# Substitutions in a minibinder against 3-isopropylmalate dehydratase small subunit

The target is the 3-isopropylmalate dehydratase small subunit from Pyrococcus horikoshii.

Target sequence: MITTGKVWKFGDDISTDEITPGRYNLTKDPKELAKIAFIEVRPDFARNVRPGDVVVAGKNFGIGSSRESAALALKALGIAGVIAESFGRIFYRNAINIGIPLLLGKTEGLKDGDLVTVNWETGEVRKGDEILMFEPLEDFLLEIVREGGILEYIRRRGDLCIR

Starting binder sequence: SFDFDAIDDPSEALYKAINMYLSAYLNGEDISELAKALLKQRNRYAKENGLDVDYDPDKDYTEEEILEVIAPAVMDLIEEIYLGGGDDDVITPR

Here is the predicted structure of the unmutated complex.
């Protein structure tokens, strides 16, 4: 899983409500969720993001409510994955569940608008001649993401070995 | 027949019920009693963990509906095993 795209940089404490604001979030329809992604905190995002682009943030990305709409919206926009210093537990789970890869580490070396090539399996992020290293998902979680989410993983494998 | 209620740990009971269901499903075996057992263990696990889940095990669920039960149950077990069931709601680097 190697992708190339533009960095969309956010700060700390980006809540699930900031990703998909509740007052706009009347449906689970991916097309409608995509239109409202970050609409209040970065209104140009949904219009300008391209498939393969990367969301980069600081601490506590996706903190807040249990709603899966935040991860669904990002997937519907074709986001390659998310790199953050830490994630809200529920967002982390929801992202893996629908096949969004995640990287953990200090994001100060990635700036808004950077063009990056990301290896989501190894955690290697290439920006020009510079290589930054991030913590990838554990092998079992990578298998889920590689299949496109938990439902696709279950349908393909038919058993679990999680210990 | 396997008695999942005899397993003291609700997480272990749910894990085994899911695996037995999936094994039977994959092999084309009769899944009707395993689906009931799975739903019972999902309810038991949810009760023990304060989750708002309560299925009717005697209702006829489609195979797709049972997979939609299994997916979040697997993610609950993964969260318990890999994400530590920690005191805060945040995942950080090692």
């Amino acid at each position: 899983m190697i992708t190339t795209g533009k960095v969309w940089k956010f700060g700390d404490d980006i809540s699930t409500d900031e990703i998909t604001p509740g007052r706009y979030n009347l449906t689970k329809d991916p097309k409608e969720l995509a239109k409202i992604a970050f609409i209040e905190v970065r209104p140009d995002f949904a219009r300008n993001v391209r498939p393969g682009d990367v969301v980069v943030a600081g601490k506590n990305f996706g903190i807040g409510s249990s709603r899966e709409s935040a991860a669904l919206a990002l997937k519907a926009l074709g986001i390659a994955g998310v790199i953050a210093e830490s994630f809200g537990r529920i967002f982390y789970r929801n992202a893996i569940n629908i096949g969004i890869p995640l990287l953990l580490g200090k994001t100060e070396g990635l700036k808004d608008g950077d063009l990056v090539t990301v290896n989501w399996e190894t955690g290697e992020v290439r920006k020009g001649d510079e290589i930054l290293m991030f913590e990838p998902l554990e092998d079992f979680l990578l298998e889920i993401v590689r299949e496109g989410g938990i439902l696709e993983y279950i349908r393909r494998r038919g058993d679990l070995c999680i210990r | 027949s396997f008695d999942f209620d005899a397993i003291d740990d609700p997480s272990e009971a749910l894990y085994k019920a899911i695996n037995m269901y999936l094994s039977a499903y994959l092999n084309g075996e009769d899944i009707s009693e395993l689906a009931k057992a799975l739903l019972k263990q999902r309810n038991r696990y949810a009760k023990e963990n304060g989750l708002d889940v309560d299925y009717d095990p005697d209702k006829d669920y489609t195979e797709e509906e049972i997979l939609e039960v299994i997916a979040p149950a697997v993610m609950d077990l993964i969260e318990e095993i890999y994400l530590g069931g920690g005191d805060d709601d945040v995942i950080t680097p090692r």

All structures and outcomes here are computed predictions, and none has been tested by experiment.

## The third helix and the target's arginines

The first candidate makes the substitutions M75Q, G85Q and D88Y. In the starting design, which is the initial reference, binder Met75 lies against target Arg93, Asn97 and Ile150. In the binder's tail, Gly85 has no lasting contact and Asp88 grazes target Arg89. Engineered into the reference, the trio is predicted to preserve binding, and it is not carried forward.

Gln75 hydrogen bonds to target Asn97 but leaves Ile150, Gln85 hydrogen bonds to target Arg89, and Tyr88 stays peripheral. Gains may be offset by losses, which include the salt bridge from binder Asp76 to target Arg93.

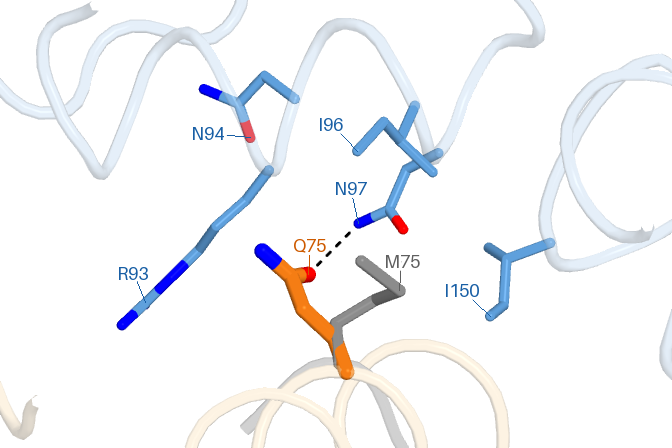
M75Q near target Arg93, Asn97 and Ile150, with the old side chain gray, the new one orange and target residues blue. Throughout, dashed lines are the polar contacts of just the one model drawn; the description keeps to bonds found in a majority of the models.

Y82M replaces a binder tyrosine that rests on target Phe140 and Ile162 and hydrogen bonds to the Ile162 backbone. The predicted call is reduced binding, so Tyr82 stays. The complex is too uncertain for new contacts to be read, but methionine has neither a flat ring nor a hydroxyl, and either loss could matter.

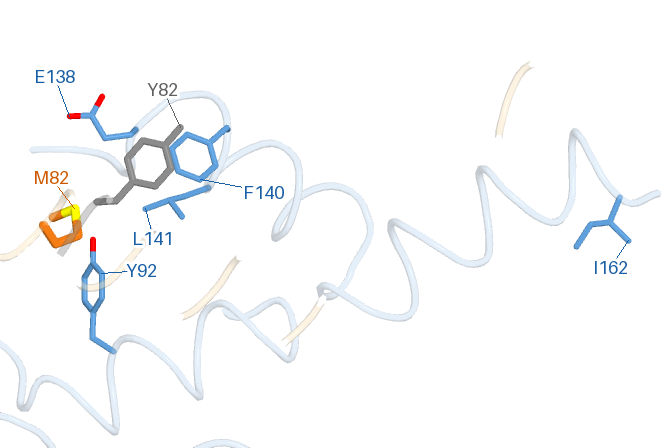
Y82M beside target Glu138, Phe140, Leu141 and Ile162.

D76N removes the charge from the binder aspartate that pairs with target Arg93. With D76N introduced, the computed affinity falls, and Asp76 is retained. No reliable binding arrangement emerges. Since asparagine is nearly the same size, lost attraction to the arginine is a plausible cause, although the first candidate loses this salt bridge at no net cost.

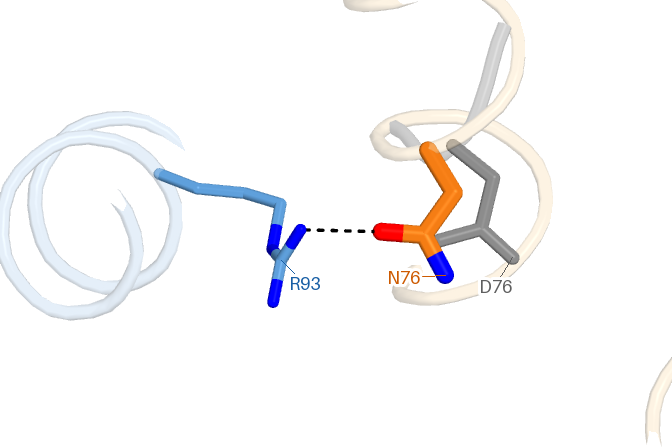
D76N and target Arg93.

E64Q, L83E and I91V come together. Binder Glu64 forms a salt bridge with target Arg155, while Leu83 contacts target Tyr92 and hydrogen bonds through its backbone to Arg89. Binder Ile91 sits against target Arg89 and Tyr92 and pairs backbones with Phe87. The predicted verdict is reduced binding, and the set is dropped.

The binder cannot be placed with confidence. A lost charge pair or reduced nonpolar cover of target Tyr92 might be responsible, but no substitution can be singled out.

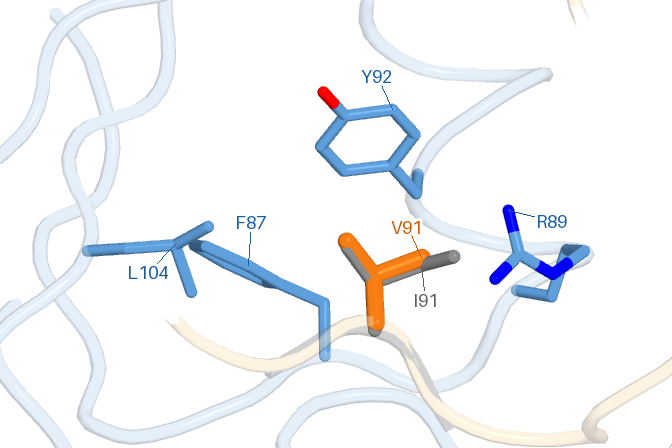
I91V among target Phe87, Arg89, Tyr92 and Leu104.

E79D shortens the binder glutamate that forms salt bridges with target Arg89 and Arg93. Against the reference, E79D is predicted to bind more strongly, and it becomes the new reference. Asp79 keeps those bridges and also nestles against target Arg93. The shorter, less flexible side chain probably holds the same charge in a closer fit.

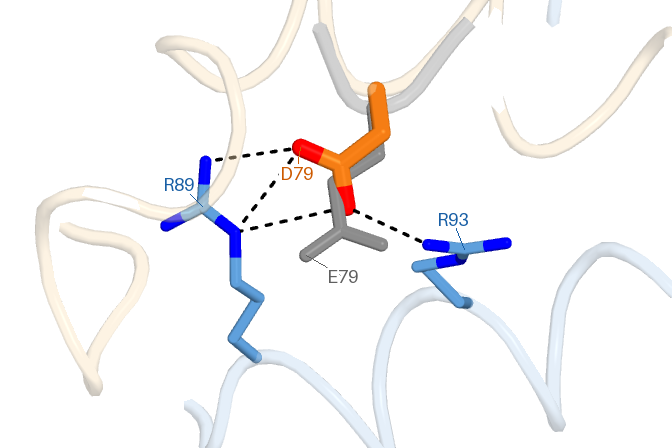
E79D with target Arg89 and Arg93.

## The helices and the target's C-terminal stretch

N49H changes an asparagine in the binder's second helix that has no persistent target contact. The prediction is that it may leave the binder about as potent as the reference, so it is not kept. His49 does not engage the target either, which likely explains the indifference despite some contact shifts elsewhere.

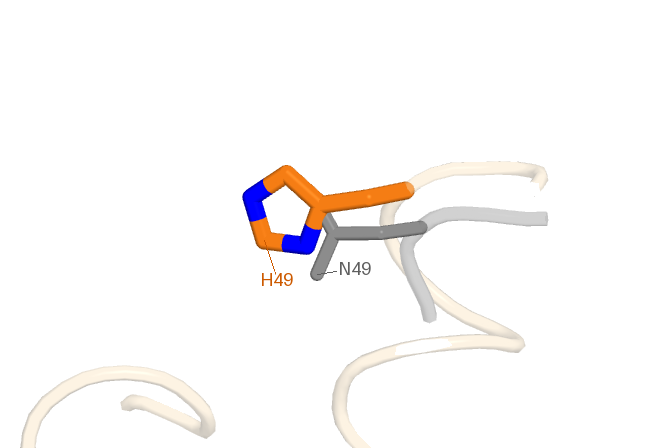
N49H, with no target residue near enough to draw.

Y82F removes the hydroxyl from binder Tyr82, which in the current reference contacts target Glu138, Phe140 and Arg163 and hydrogen bonds to the Arg163 backbone. Built into the reference, Y82F slightly loosens predicted binding and is set aside. Phe82 lies against target Phe140 and Ile162 without the hydrogen bond. Read alongside Y82M, this suggests that the ring does much of the work and the hydroxyl adds a little.

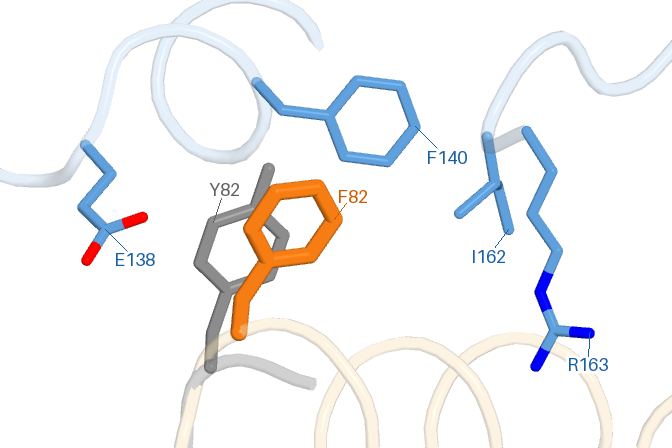
Y82F near target Glu138, Phe140, Ile162 and Arg163.

Y25R replaces a tyrosine in the binder's first helix that makes no stable contact with the target. The predicted call is greatly enhanced binding, and this candidate becomes the reference.

Arg25 hydrogen bonds to the backbone of target Arg155, and binder Leu67 gains contact with target Ile154. A target helix ends here, and the exposed carbonyls at a helix's C-terminal end generally suit a long, positive hydrogen-bond donor. That may be why arginine helps even beside the target's own arginines.

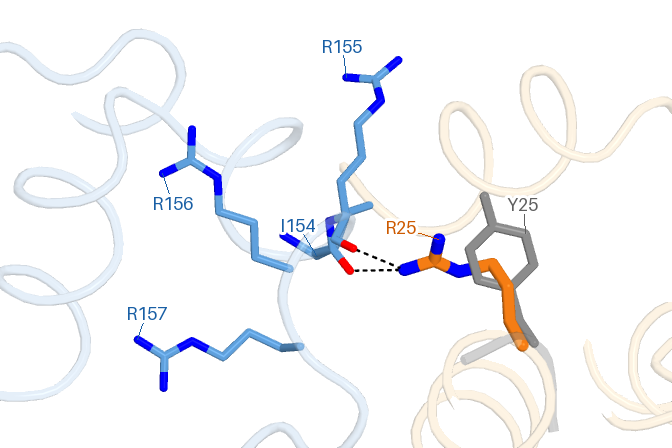
Y25R beside target Ile154, Arg155, Arg156 and Arg157.

## The nonpolar patch and the binder's tail

The next candidate carries I78W, L83Q and P93H. Binder Ile78 meets target Phe140 and Leu141, binder Leu83 meets target Tyr92 and Arg89, and binder Pro93 rests on target Leu104. With these introduced, modelled affinity holds steady, and the reference stands.

Trp78 keeps its neighbors and adds target Tyr92 and a hydrogen bond to Glu138. His93 hydrogen bonds to target Glu135, while Gln83 only brushes target Arg89. A large ring apparently fits at position 78, though losses elsewhere could mask any benefit.

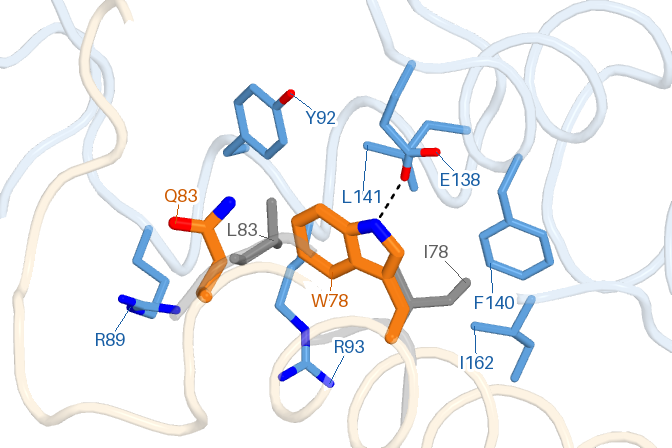
I78W and L83Q near target Arg89, Tyr92, Glu138, Phe140 and Leu141.

P72R, P93Y and R94F follow. Binder Pro72 skims target Arg93, Pro93 contacts target Leu104, and Arg94 lies against target Glu135, hydrogen bonding to it through the binder backbone. The computed verdict is unchanged binding, and none is kept.

Arg72 remains marginal. Tyr93 spreads over target Glu85, Leu104, Gly105 and Lys106, but Phe94 scarcely reaches target Glu135, so the tail may simply trade one hold for another.

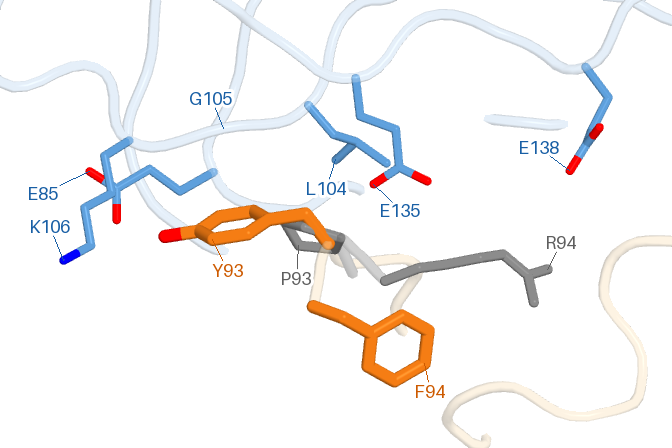
P93Y and R94F with target Glu85, Leu104, Lys106 and Glu135.

## Around the target's terminal helix, and across to Glu135

L26Y, A73G and V74T alter binder Leu26, which touches target Gly158; binder Ala73, which has no regular partner; and binder Val74, which contacts target Ile150 and Leu160. Compared with the reference, predicted binding is equivalent, so the set is not adopted.

Tyr26 covers target Arg157 as well as Gly158, Thr74 keeps valine's contacts, and Gly73 makes none. Glycine's low helix propensity or threonine's polarity could cancel a gain from the ring.

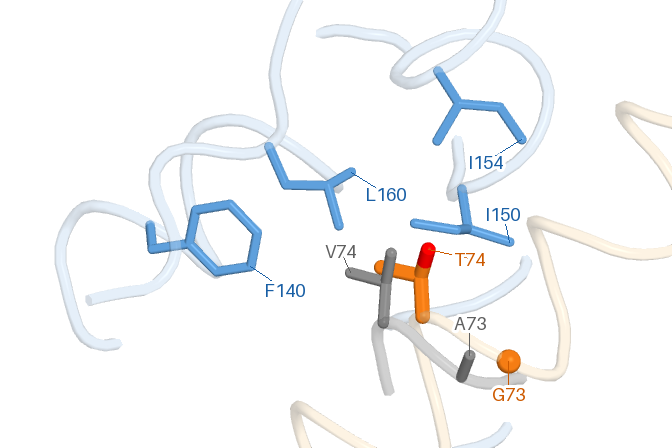
V74T and A73G near target Phe140, Ile150, Ile154 and Leu160.

N19W, L67D and D79G all change contacting residues. Binder Asn19 lies against target Asp159 and Leu160 and hydrogen bonds to the latter's backbone. Binder Leu67 touches target Ile154, and Asp79 pairs with target Arg89 and Arg93. Together they are expected to render the binder far less potent, and they are discarded.

The new contacts cannot be trusted. Bulk at position 19, charge beside a nonpolar residue and the removal of salt bridges are all possible causes, and this candidate cannot separate them.

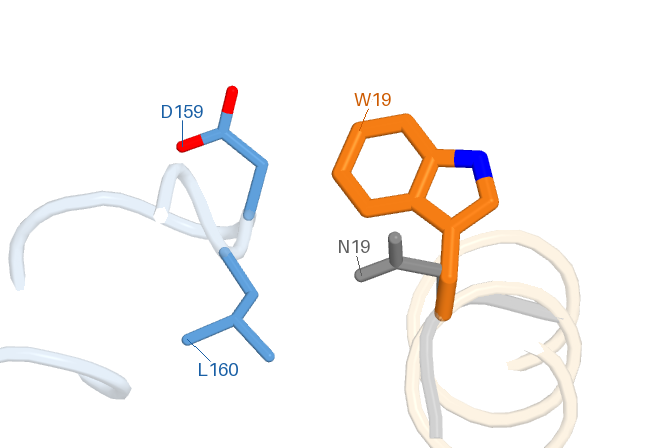
N19W near target Asp159 and Leu160, with the old binder laid onto the new pose.

L67E, alone, puts an acid in place of the binder leucine touching target Ile154. Engineered into the reference, it preserves modelled binding and is not retained. Glu67 still touches Ile154 and forms a salt bridge with target Arg155, but binder Glu64 loses its own bridge to that arginine. The arginine seems merely to change partners.

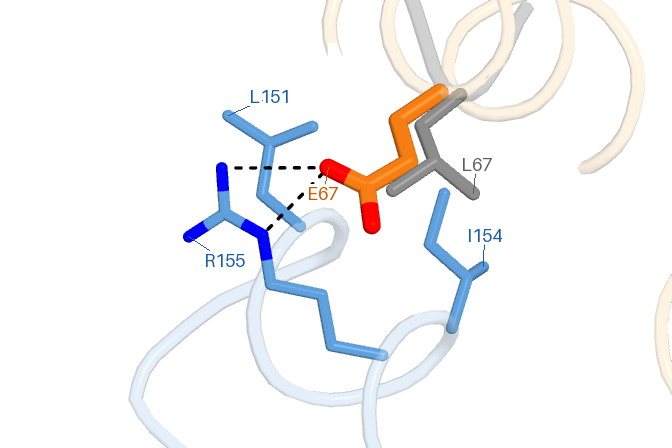
L67E with target Leu151, Ile154 and Arg155.

P93H now appears by itself, replacing the tail proline that rests on target Leu104. The predicted call is no appreciable effect, so Pro93 stays. His93 contacts and hydrogen bonds to target Glu135, while binder Arg94 loses its backbone hydrogen bond to the same residue. This too looks like an exchange with no net gain.

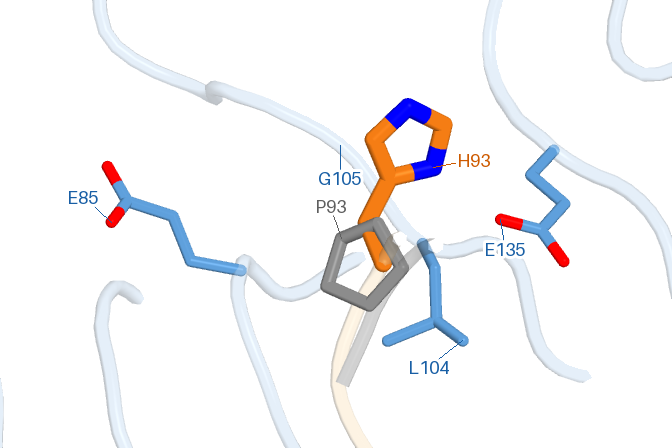
P93H near target Glu85, Leu104, Gly105 and Glu135.

A71W enlarges a binder alanine in the third helix that sits against target Ile150 and Leu151. With A71W introduced, predicted affinity falls, and Ala71 remains.

Trp71 touches target Asn97 and Ile150 but not Leu151. Farther along, binder Ile78 leaves target Leu141, and binder Leu83 and Asp88 lose backbone hydrogen bonds to target Arg89. The bulky ring probably disturbs how the whole helix seats.

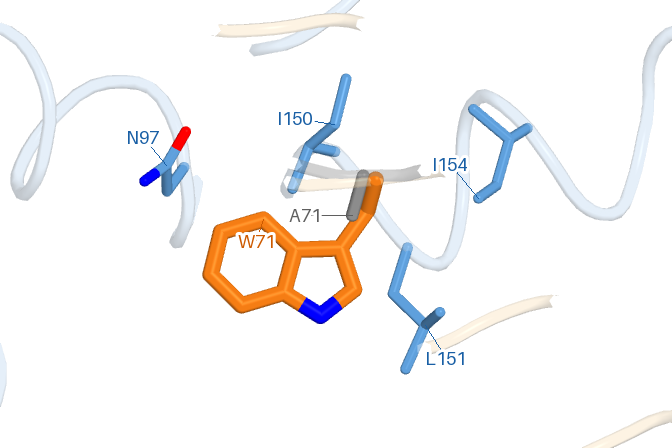
A71W among target Asn97, Ile150, Leu151 and Ile154.

## The first helix and the target's terminal loop

Y15E, S32D and I78V are tried together. Binder Tyr15 lies along target Leu160, Ile162 and Arg163 and hydrogen bonds to the Leu160 backbone. Binder Ser32 has no sustained contact, and Ile78 meets target Phe140 and Leu141. The predicted verdict is slightly improved binding, and all three enter the reference.

Glu15 keeps contact with target Ile162 and forms a salt bridge with Arg163. Val78 retains isoleucine's partners, binder Val74 gains target Phe140, and Asp32 stays off the interface. The new charge pair may help, but its contribution is not isolated.

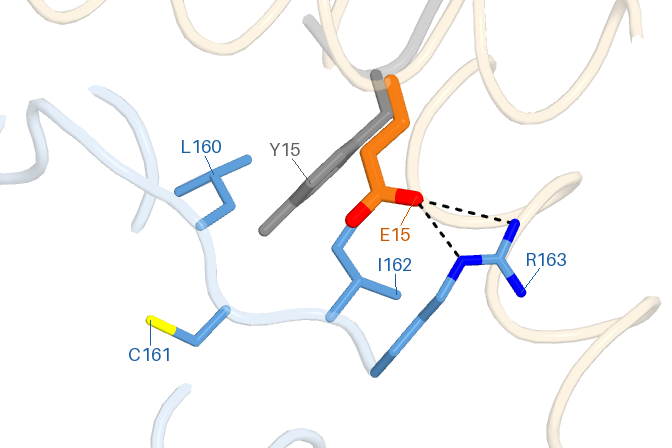
Y15E beside target Leu160, Cys161, Ile162 and Arg163.

M20A, L26Y and I70A change binder Met20, which has no consistent contact; binder Leu26, which now only grazes target Arg157 and Gly158; and binder Ile70, which rests on target Ile154. Against the reference, this candidate is predicted to bind more strongly, and it is carried forward.

Tyr26 settles against target Arg157 and Gly158. Ala70 hardly reaches target Ile154, but binder Leu22 now does, and binder Ile18 gains target Leu160. Trimming side chains may let the helices seat differently. L26Y also belongs to an earlier neutral set, so it cannot take the credit alone.

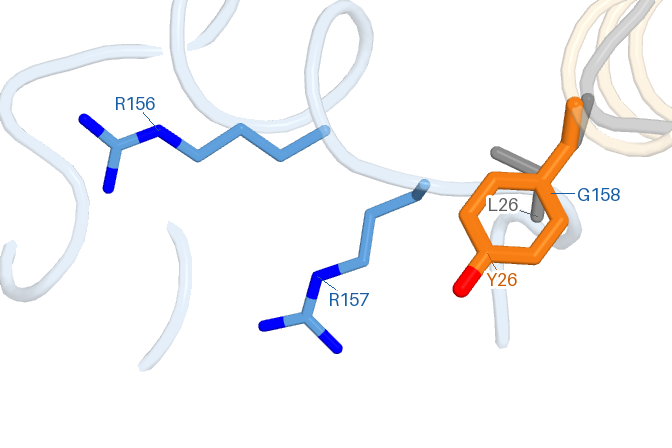
L26Y with target Arg156, Arg157 and Gly158.

## The whole interface

The best design carries Y15E, M20A, Y25R, L26Y, S32D, I70A, I78V and E79D, and is predicted to bind far better than the start.

Final binder sequence: SFDFDAIDDPSEALEKAINAYLSARYNGEDIDELAKALLKQRNRYAKENGLDVDYDPDKDYTEEEILEVAAPAVMDLVDEIYLGGGDDDVITPR

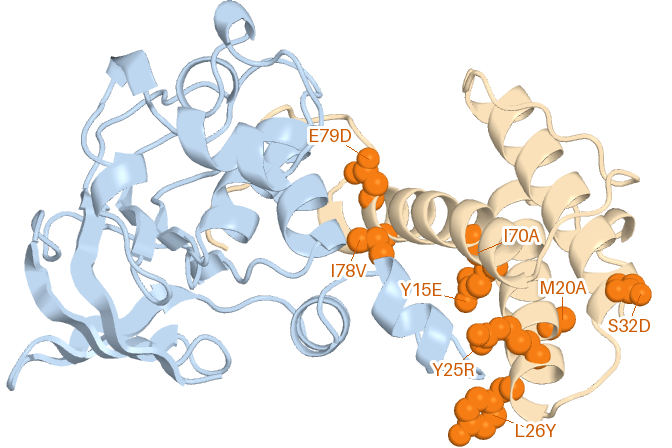
The final complex, with the target pale blue, the binder pale orange and side chains that differ from the start as orange spheres.

On the binder's third helix, the predictions favor acids facing target Arg89 and Arg93: aspartate over asparagine at 76, and over glutamate at 79. They favor a small residue at 71, against target Ile150 and Leu151, and an aromatic ring at 82, against target Phe140, with tyrosine slightly ahead of phenylalanine. Binder Val74 and Val78 supply nonpolar contact between these sites, at positions that appear more tolerant.

On the first helix, the clearest predicted gain comes from Arg25 reaching the backbone of target Arg155. Binder Asn19 and Leu22 hold the target loop around Leu160, while Glu15, Tyr26 and the alanines at 20 and 70 are supported only within combinations. In the tail, binder Ile91 pairs backbones with target Phe87, and new contacts at position 93 bring no evident gain.

The predictions argue against bulk at 71, neutralizing 76 and removing the ring at 82. They also disfavor the combinations E64Q/L83E/I91V and N19W/L67D/D79G, and offer little for a new polar contact that displaces an existing one.